Biochemist: The target is a nitroreductase family deazaflavin-dependent oxidoreductase from an Anaerolineales bacterium: MEQQLDEGLKQDRTIDITTIGRTTGAKRRIEIWFFNIDGRIYITGSPGTRGWYANMLANPKITFHLKCTVRGDIPGRAYPVTDTKERQRVLLAIFDELDGDRDLDMWITRSPLVEVDPCMDKVEIC

The starting binder is a nanobody, numbered sequentially along its chain: DVQLQASGGGSVQAGGSLRLSCVASQNLSNASALGWYRQVPGSQRERVALIFKDFTSYAGSVEGRFTISRDNAKNSIYLQMNNLKPEDSAVYYCRARGKDTYWGQGTQVTVSS

Structure prediction before any mutation:
């Protein structure tokens, strides 16, 4: 089970996540892409207001719901990536995996970006 | 189509330097991304350094030691590798991405302890 979940985190892109609503406290489940960059997990979106990001800032506990190569739920903790140098490293690596042209300056300065620690062997700490 | 020719690999002792070159058969000024990747046998090819327009990005393991650059007049991409470590040993591939993606044939870098 845990080994299969690790493989899903390396191979999949499309996932559901559950966040805790910033205002209501209610669980919110959405579909989103995640990115495995150098063994670390990231979620990003286009510049602008994103509910999932606001929720994660208010409560970093989330659940990954793998649904493609492997099916399973993984608790995790979201950490905002705010350092400009680290944002540049990660976002350019993400764009290297994607097609299309993007406003790199706007994304590096204004996109929501979180790193997610999937708490597979650290459930007590999450 | 675009052909990429990588060169400059070799054997060095730890702490040494190498400069990799990658020459394209066509102008690279319109490429959306240029980069260097590396691969050891049995592993997936991993990103080392990228140029996206005016931005660069480096893998954490090479930050501060490697520098990617381009010379559009020579249709070339370079990777300056300083303070090399045994963990940097790999086949290094250059890549250019525009409408299509093109890879060089690779050049071997071997760093001995």
């Amino acid at each position: 089970m845990e080994q299969q979940l690790d493989e899903g985190l390396k191979q999949d892109r499309t996932i559901d996540i559950t966040t805790i609503g910033r205002t209501t406290g209610a669980k919110r489940r959405i579909e989103i892409w995640f990115f495995n960059i150098d063994g670390r997990i990231y979620i990003t979106g286009s510049p602008g207001t994103r509910g999932w990001y606001a929720n994660m800032l208010a409560n970093p506990k989330i659940t990954f719901h793998l649904k493609c190569t492997v099916r399973g739920d993984i608790p995790g903790r979201a950490y905002p990536v705010t350092d400009t140098k680290e944002r540049q490293r990660v976002l350019l690596a993400i764009f290297d995996e994607l097609d299309g042209d993007r406003d790199l300056d706007m994304w590096i300065t204004r996109s929501p970006l979180v790193e997610v620690d999937p708490c597979m062997d650290k459930v007590e700490i999450c | 189509d675009v052909q990429l020719q990588a060169s400059g690999g070799g054997s060095v002792q730890a702490g040494g330097s190498l400069r990799l070159s990658c020459v394209a058969s066509q102008n690279l000024s319109n490429a959306s991304a240029l980069g260097w990747y590396r691969q050891v046998p049995g592993s997936q090819r991993e990103r080392v350094a990228l140029i996206f327009k005016d931005f660069t990005s480096y893998a954490g393991s090479v930050e501060g030691r490697f520098t990617i650059s381009r010379d559009n007049a020579k249709n070339s991409i370079y990777l300056q590798m300083n303070n090399l470590k045994p963990e940097d040993s790999a086949v290094y591939y250059c890549r250019a991405r525009g409408k299509d993606t093109y890879w060089g044939q690779g050049t071997q870098v071997t760093v001995s302890s």

Structural biologist: The structures are computed, and every effect on binding is a judgement drawn from a predicted interface, not a measurement.

Biochemist: Is binding to the target diminished in the Leu50Lys variant?

Structural biologist: Yes, it is predicted to be diminished. The binder's Leu50, in CDR2, rests against Leu92 and Asp96 on a target helix. With lysine, the complex has no reliable modelled arrangement. Although a positive charge might seem suited to the aspartate, this spot probably needs a compact hydrophobic side chain.

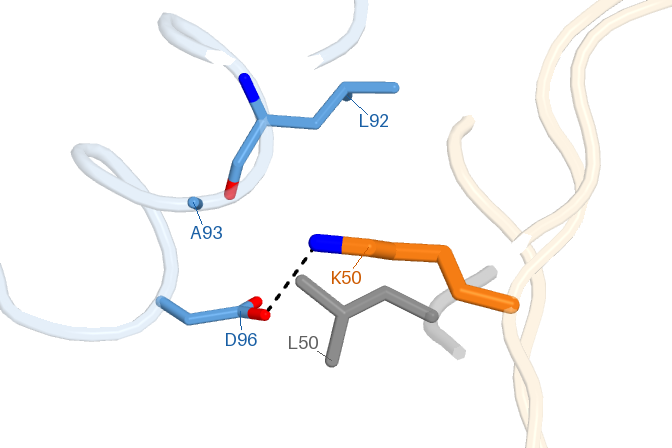
Leu50Lys beside target Leu92, Ala93 and Asp96, with the old side chain gray, the new one orange and target residues blue. Dashes in these pictures mark polar contacts in a single prediction; a bond that most other predictions lack is treated as absent in the text.

Biochemist: Suppose we introduce Ala59Lys + Arg95His. What happens to binding?

Structural biologist: Predicted binding decreases. The binder's Ala59, in CDR2, only grazes target Asp38, while its Arg95, in CDR3, forms a salt bridge with target Asp96. The variant cannot be placed with confidence. Histidine is shorter and mostly uncharged, so losing that bridge is a plausible cause, but the two substitutions cannot be judged separately.

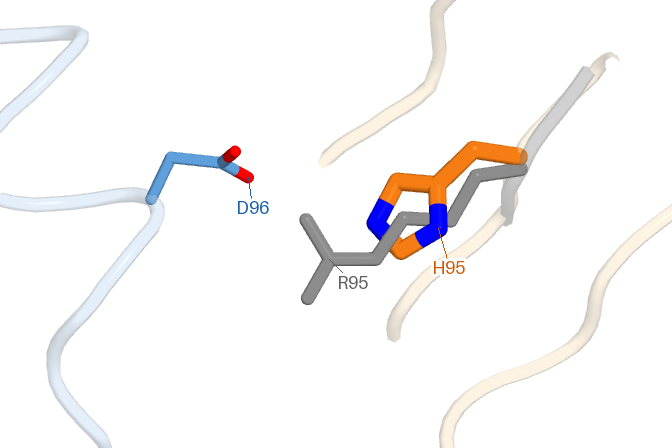
Arg95His near target Asp96, with the variant laid onto the earlier design's pose.

Biochemist: Predict the outcome of Leu50Gln on complex formation.

Structural biologist: Complex formation is predicted to be disfavoured. Leucine's packing against target Leu92 and Asp96 again gives way to an uncertain docking. Glutamine is neutral, which suggests that the trouble at this position is polarity in general, beyond lysine's charge. The starting design remains the reference.

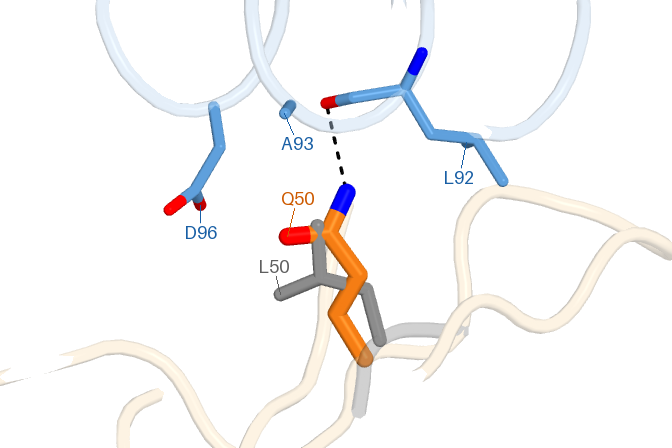
Leu50Gln beside target Leu92, Ala93 and Asp96.

Biochemist: Does Phe52Tyr diminish binding?

Structural biologist: No, predicted binding is greatly enhanced, and this variant becomes the reference. In CDR2, Phe52 lies against target Leu92, Phe95, Asp96 and Leu104. Tyrosine keeps both leucines and trades the others for Asp105, to which it hydrogen-bonds.

Elsewhere, the binder's Lys53 gains a salt bridge to that same aspartate, its Gly60 backbone bonds to target Asp38, and its Arg97 reaches the backbone of target Gly100. Binder Arg47 also loses its unfavourable proximity to target Arg89, though binder Phe55 slips off the two leucines. I infer that a polar tip suits this boundary between hydrophobic and acidic surface and helps the whole interface settle.

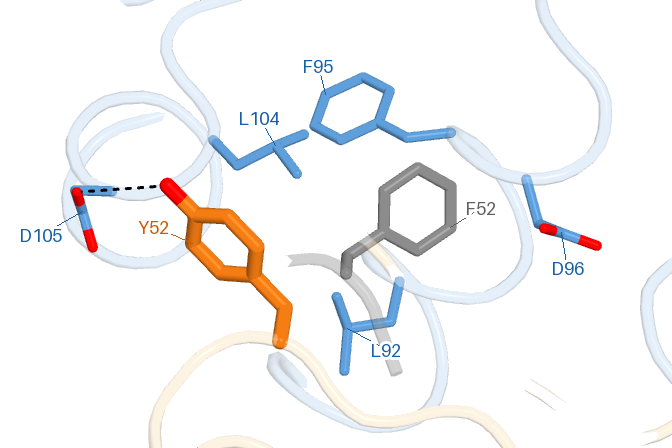
Phe52Tyr among target Leu92, Phe95, Asp96, Leu104 and Asp105.

Biochemist: If we add Arg97Lys to that, what happens?

Structural biologist: Binding is expected to drop sharply. From CDR3, Arg97 hydrogen-bonds to the backbone of target Phe95, Leu98 and Gly100, where the helix runs into a loop, despite the like charge of target Arg102 nearby. Lysine yields no dependable placement. It preserves the charge, so what matters is probably arginine's broad guanidinium group, which can donate to several backbone carbonyls at once.

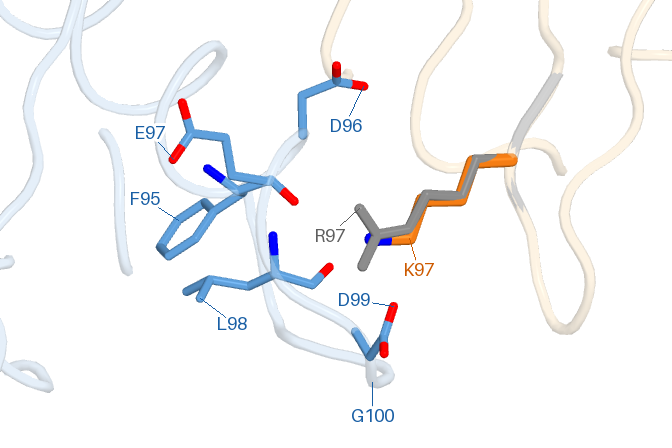
Arg97Lys by the target stretch from Phe95 to Gly100, with the variant laid onto the earlier design's pose.

Biochemist: What is the forecast for complex formation with Gly98Arg?

Structural biologist: It is predicted to be essentially unaffected, so the reference stands. This CDR3 glycine has no persistent contact with the target, and arginine merely brushes target Asp101. The binder's Phe55 regains target Leu92, while its Tyr52 loses target Asp105. The new charge seems too peripheral to pair usefully.

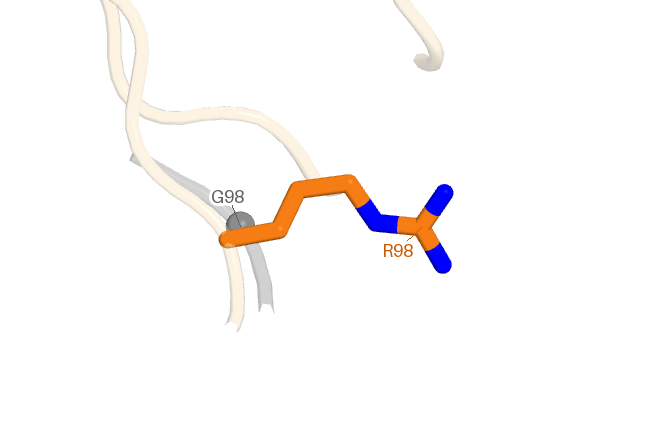
Gly98Arg, with no target residue close enough to be drawn.

Biochemist: Is binding diminished in the Arg95Trp variant?

Structural biologist: Yes, severely, according to the prediction. The reference has the salt bridge from Arg95 to target Asp96, whereas the variant finds no convincing fit. Tryptophan offers bulk and a hydrogen-bond donor, but no positive charge, which is probably what the aspartate requires here.

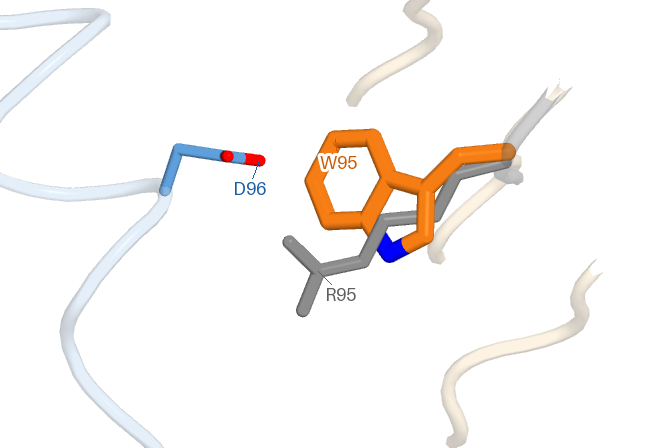
Arg95Trp near target Asp96, with the variant laid onto the earlier design's pose.

Biochemist: Say we introduce Leu50Tyr + Tyr52Lys. How does binding respond?

Structural biologist: Computed binding falls steeply. Both original side chains touch target Leu92, with Leu50 extending to Asp96 and Tyr52 to Leu104 and Asp105. No trustworthy arrangement emerges once they are replaced. A ring at 50 may crowd the helix, and lysine at 52 may cover the leucines poorly, but either or both could be responsible.

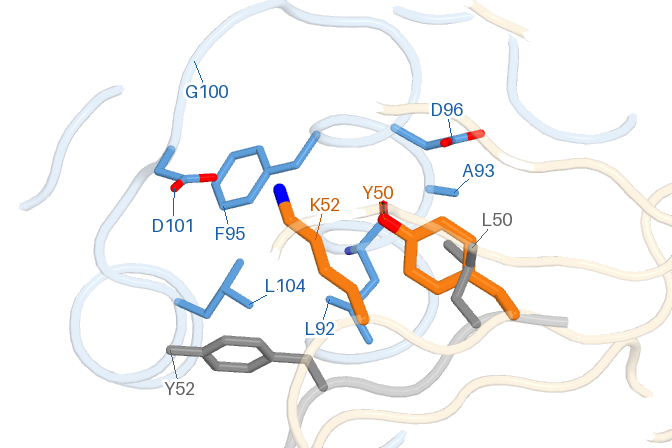
Leu50Tyr + Tyr52Lys, with target residues including Leu92, Phe95, Asp96 and Leu104.

Biochemist: Predict the effect of Phe55Leu on complex formation.

Structural biologist: It is predicted to be disfavoured. The CDR2 residue Phe55 spans target Gln88 and Ile108, while leucine reaches only Gln88. The binder also loses the contacts of Tyr52 with target Asp105 and the backbone bond from Gly60 to target Asp38. Hydrophobicity alone seems insufficient, and the ring's reach may help hold the loop in place.

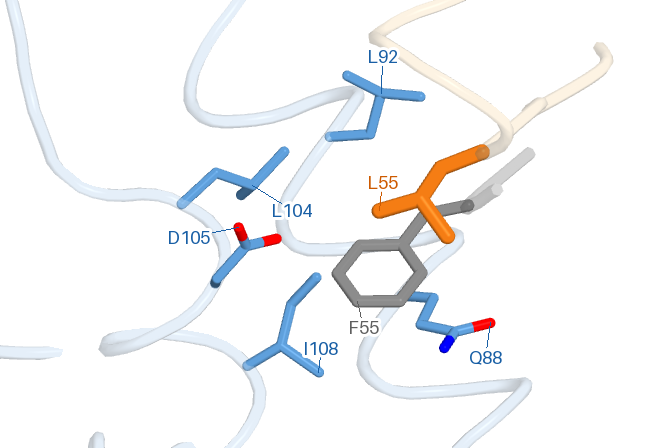
Phe55Leu near target Gln88, Leu92, Leu104, Asp105 and Ile108.

Biochemist: Does Tyr52Gln diminish binding?

Structural biologist: No, predicted binding is enhanced, making this the new reference. Glutamine retains target Leu104 but gives up tyrosine's contacts with Leu92 and Asp105, including the hydrogen bond. The binder's Phe55 now lies against all of those residues. Meanwhile, binder Gly60 loses its bond to target Asp38, and binder Arg97 its bond to target Gly100.

Perhaps the slimmer side chain lets Phe55 cover the hydrophobic patch instead. Tyrosine's hydrogen bond is evidently dispensable in this arrangement.

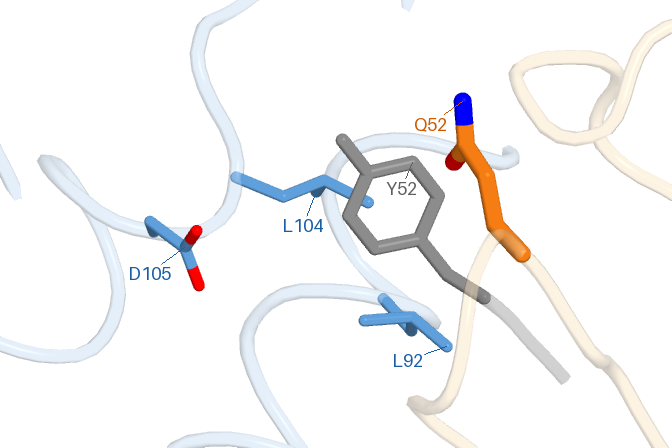
Tyr52Gln beside target Leu92, Leu104 and Asp105.

Biochemist: What happens to binding if we introduce Asn30Asp + Arg97Thr?

Structural biologist: It decreases greatly in the prediction. Position 30, in CDR1, makes no lasting contact as either asparagine or aspartate. In this reference, Arg97 bonds to the backbone of target Asp96 and Leu98, and the much shorter threonine holds on to nothing. That loss is the likelier cause, although the pairing leaves a contribution from the binder's Asp30 open.

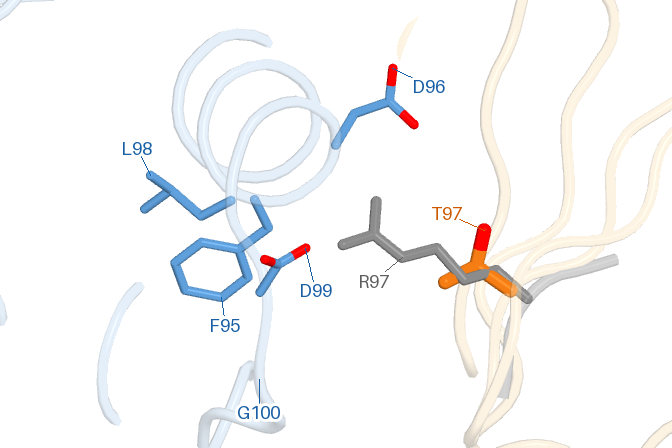
Arg97Thr by target Phe95, Asp96, Leu98, Asp99 and Gly100.

Biochemist: Predict the outcome of Gly98Arg now that the binder carries Gln52.

Structural biologist: Here complex formation is predicted to be disfavoured. Neither glycine nor arginine steadily engages the target, but other contacts shift. The binder's Gln52 moves from target Leu104 to Leu92, bonding to its backbone, and binder Glu63 meets target Lys85. Binder Tyr37 loses its packing against target Asp96, and binder Ser57 its bond to the backbone of target Arg89.

Replacing a flexible glycine may alter the loop, though the contacts do not clearly explain the decline. A substitution that is neutral in one background can be costly in another.

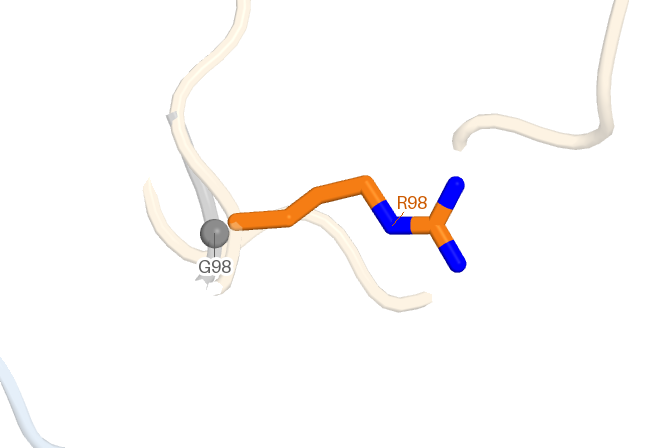
Gly98Arg, with the old binder laid onto the new pose and no target residue close enough to be drawn.

Biochemist: Is binding diminished with Arg97Tyr?

Structural biologist: Yes, the predicted loss is large. Arginine's bonds to the backbone of target Asp96 and Leu98 give way to an unresolved binding mode. Tyrosine is long, but its rigid ring and hydroxyl presumably cannot reproduce a fan of donors. That fits the results with lysine and threonine.

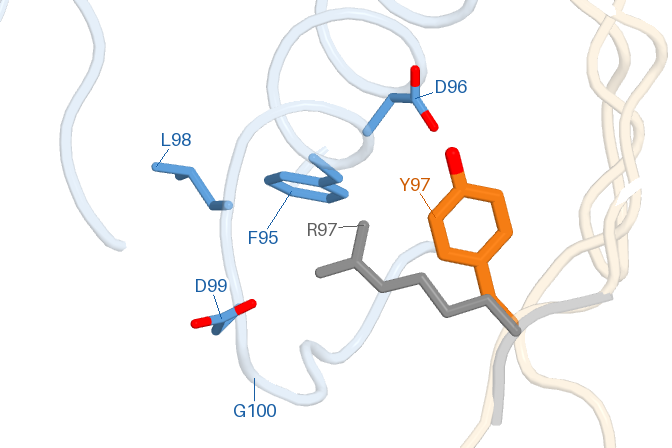
Arg97Tyr by target Phe95, Asp96, Leu98, Asp99 and Gly100, with the variant laid onto the earlier design's pose.

Biochemist: And if we introduce Arg95Tyr?

Structural biologist: Predicted binding decreases sharply. The salt bridge to target Asp96 is no longer possible, and the binder's position becomes uncertain. As with tryptophan, a neutral aromatic donor appears to be a poor substitute for a charged partner.

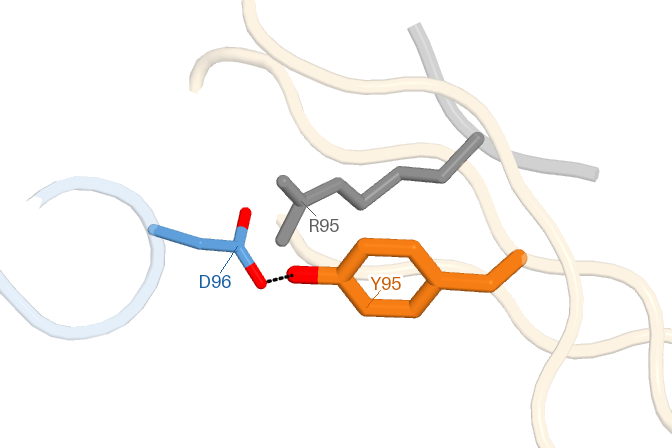
Arg95Tyr near target Asp96.

Biochemist: What do you expect of Gln52Asn for complex formation?

Structural biologist: It is predicted to be disfavoured, so Gln52 stays. Both amides touch target Leu104, and the only contact lost is the packing of the binder's framework Tyr37 against target Asp96. A side chain shorter by one methylene may fill the space less well, but the contacts offer little explanation.

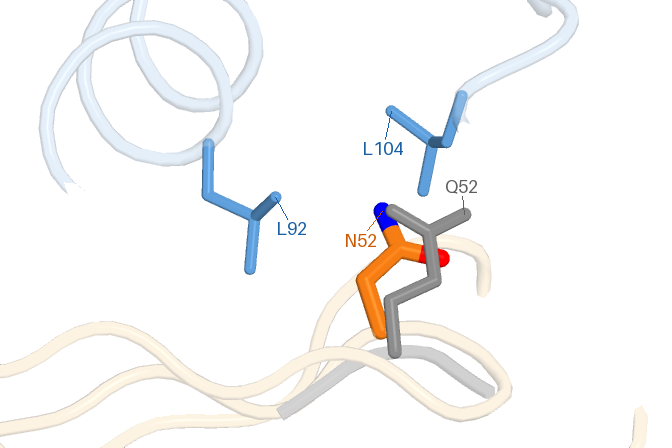
Gln52Asn beside target Leu92 and Leu104.

Biochemist: Is binding diminished in the Ala33Leu + Gln52Tyr variant?

Structural biologist: No, it is predicted to be enhanced, and the variant becomes the reference. In CDR1, Ala33 has no stable contact, whereas leucine nestles against target Phe95 and Asp96. Where Gln52 touches only target Leu104, tyrosine adds Leu92 and Asp105 and restores the hydrogen bond. The binder's Phe55 withdraws from those residues, its Lys53 packs against target Asp105, and its Arg97 recovers target Gly100.

With Ala33 present, tyrosine fares worse than glutamine, and this variant differs from that earlier tyrosine design only by Leu33. The leucine therefore probably helps, perhaps by covering the part of the helix that position 52 leaves when phenylalanine becomes tyrosine.

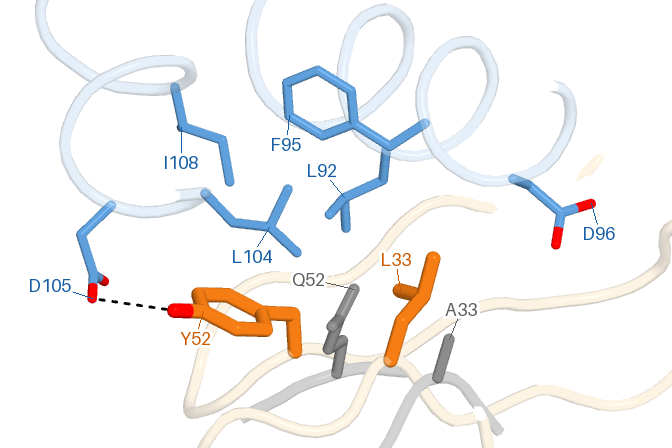
Ala33Leu + Gln52Tyr among target Leu92, Phe95, Asp96, Leu104, Asp105 and Ile108.

Biochemist: Which design is best overall?

Structural biologist: That last one, which is the starting nanobody with Ala33Leu + Phe52Tyr. Its predicted binding is far better than the start's, although confidence in the modelled interface is only moderate.

Its sequence is: DVQLQASGGGSVQAGGSLRLSCVASQNLSNASLLGWYRQVPGSQRERVALIYKDFTSYAGSVEGRFTISRDNAKNSIYLQMNNLKPEDSAVYYCRARGKDTYWGQGTQVTVSS

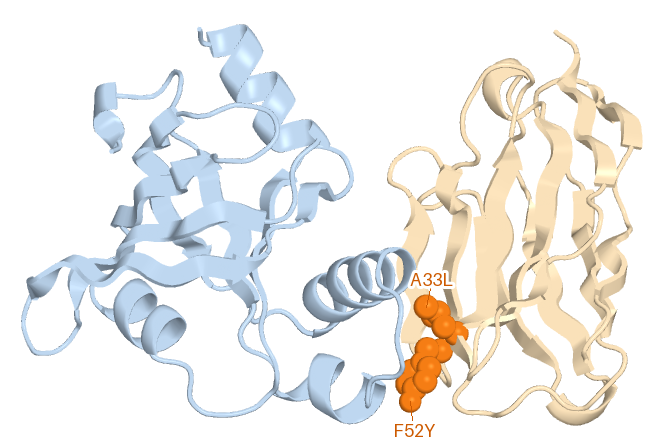
The whole final complex, with the target pale blue, the binder pale orange and side chains that differ from the start as orange spheres.

Biochemist: So what does this target want from a binder?

Structural biologist: The predictions favour hydrophobic cover for the target's Leu92, Phe95, Leu104 and Ile108, with polar partners for the acids beside them. On the binder, that means leucine at 33 and 50 and phenylalanine at 55. Position 52 suits a fairly long, neutral side chain with a polar tip: tyrosine alongside Leu33, or glutamine alongside Ala33.

They also favour arginine at binder position 95, pairing with target Asp96, and at 97, bonding to the target backbone at the helix end. In support, binder Tyr37 bonds to target Asp96, Lys53 pairs with target Asp105, Arg47 pairs with target Asp38, and Ser57 bonds to the backbone of target Arg89, though none of these is varied.

They argue against polar side chains at 50, shortening to asparagine at 52 or leucine at 55, and replacing Arg95 or Arg97, even with lysine at 97. Arginine at 98 finds no firm partner and brings no predicted benefit.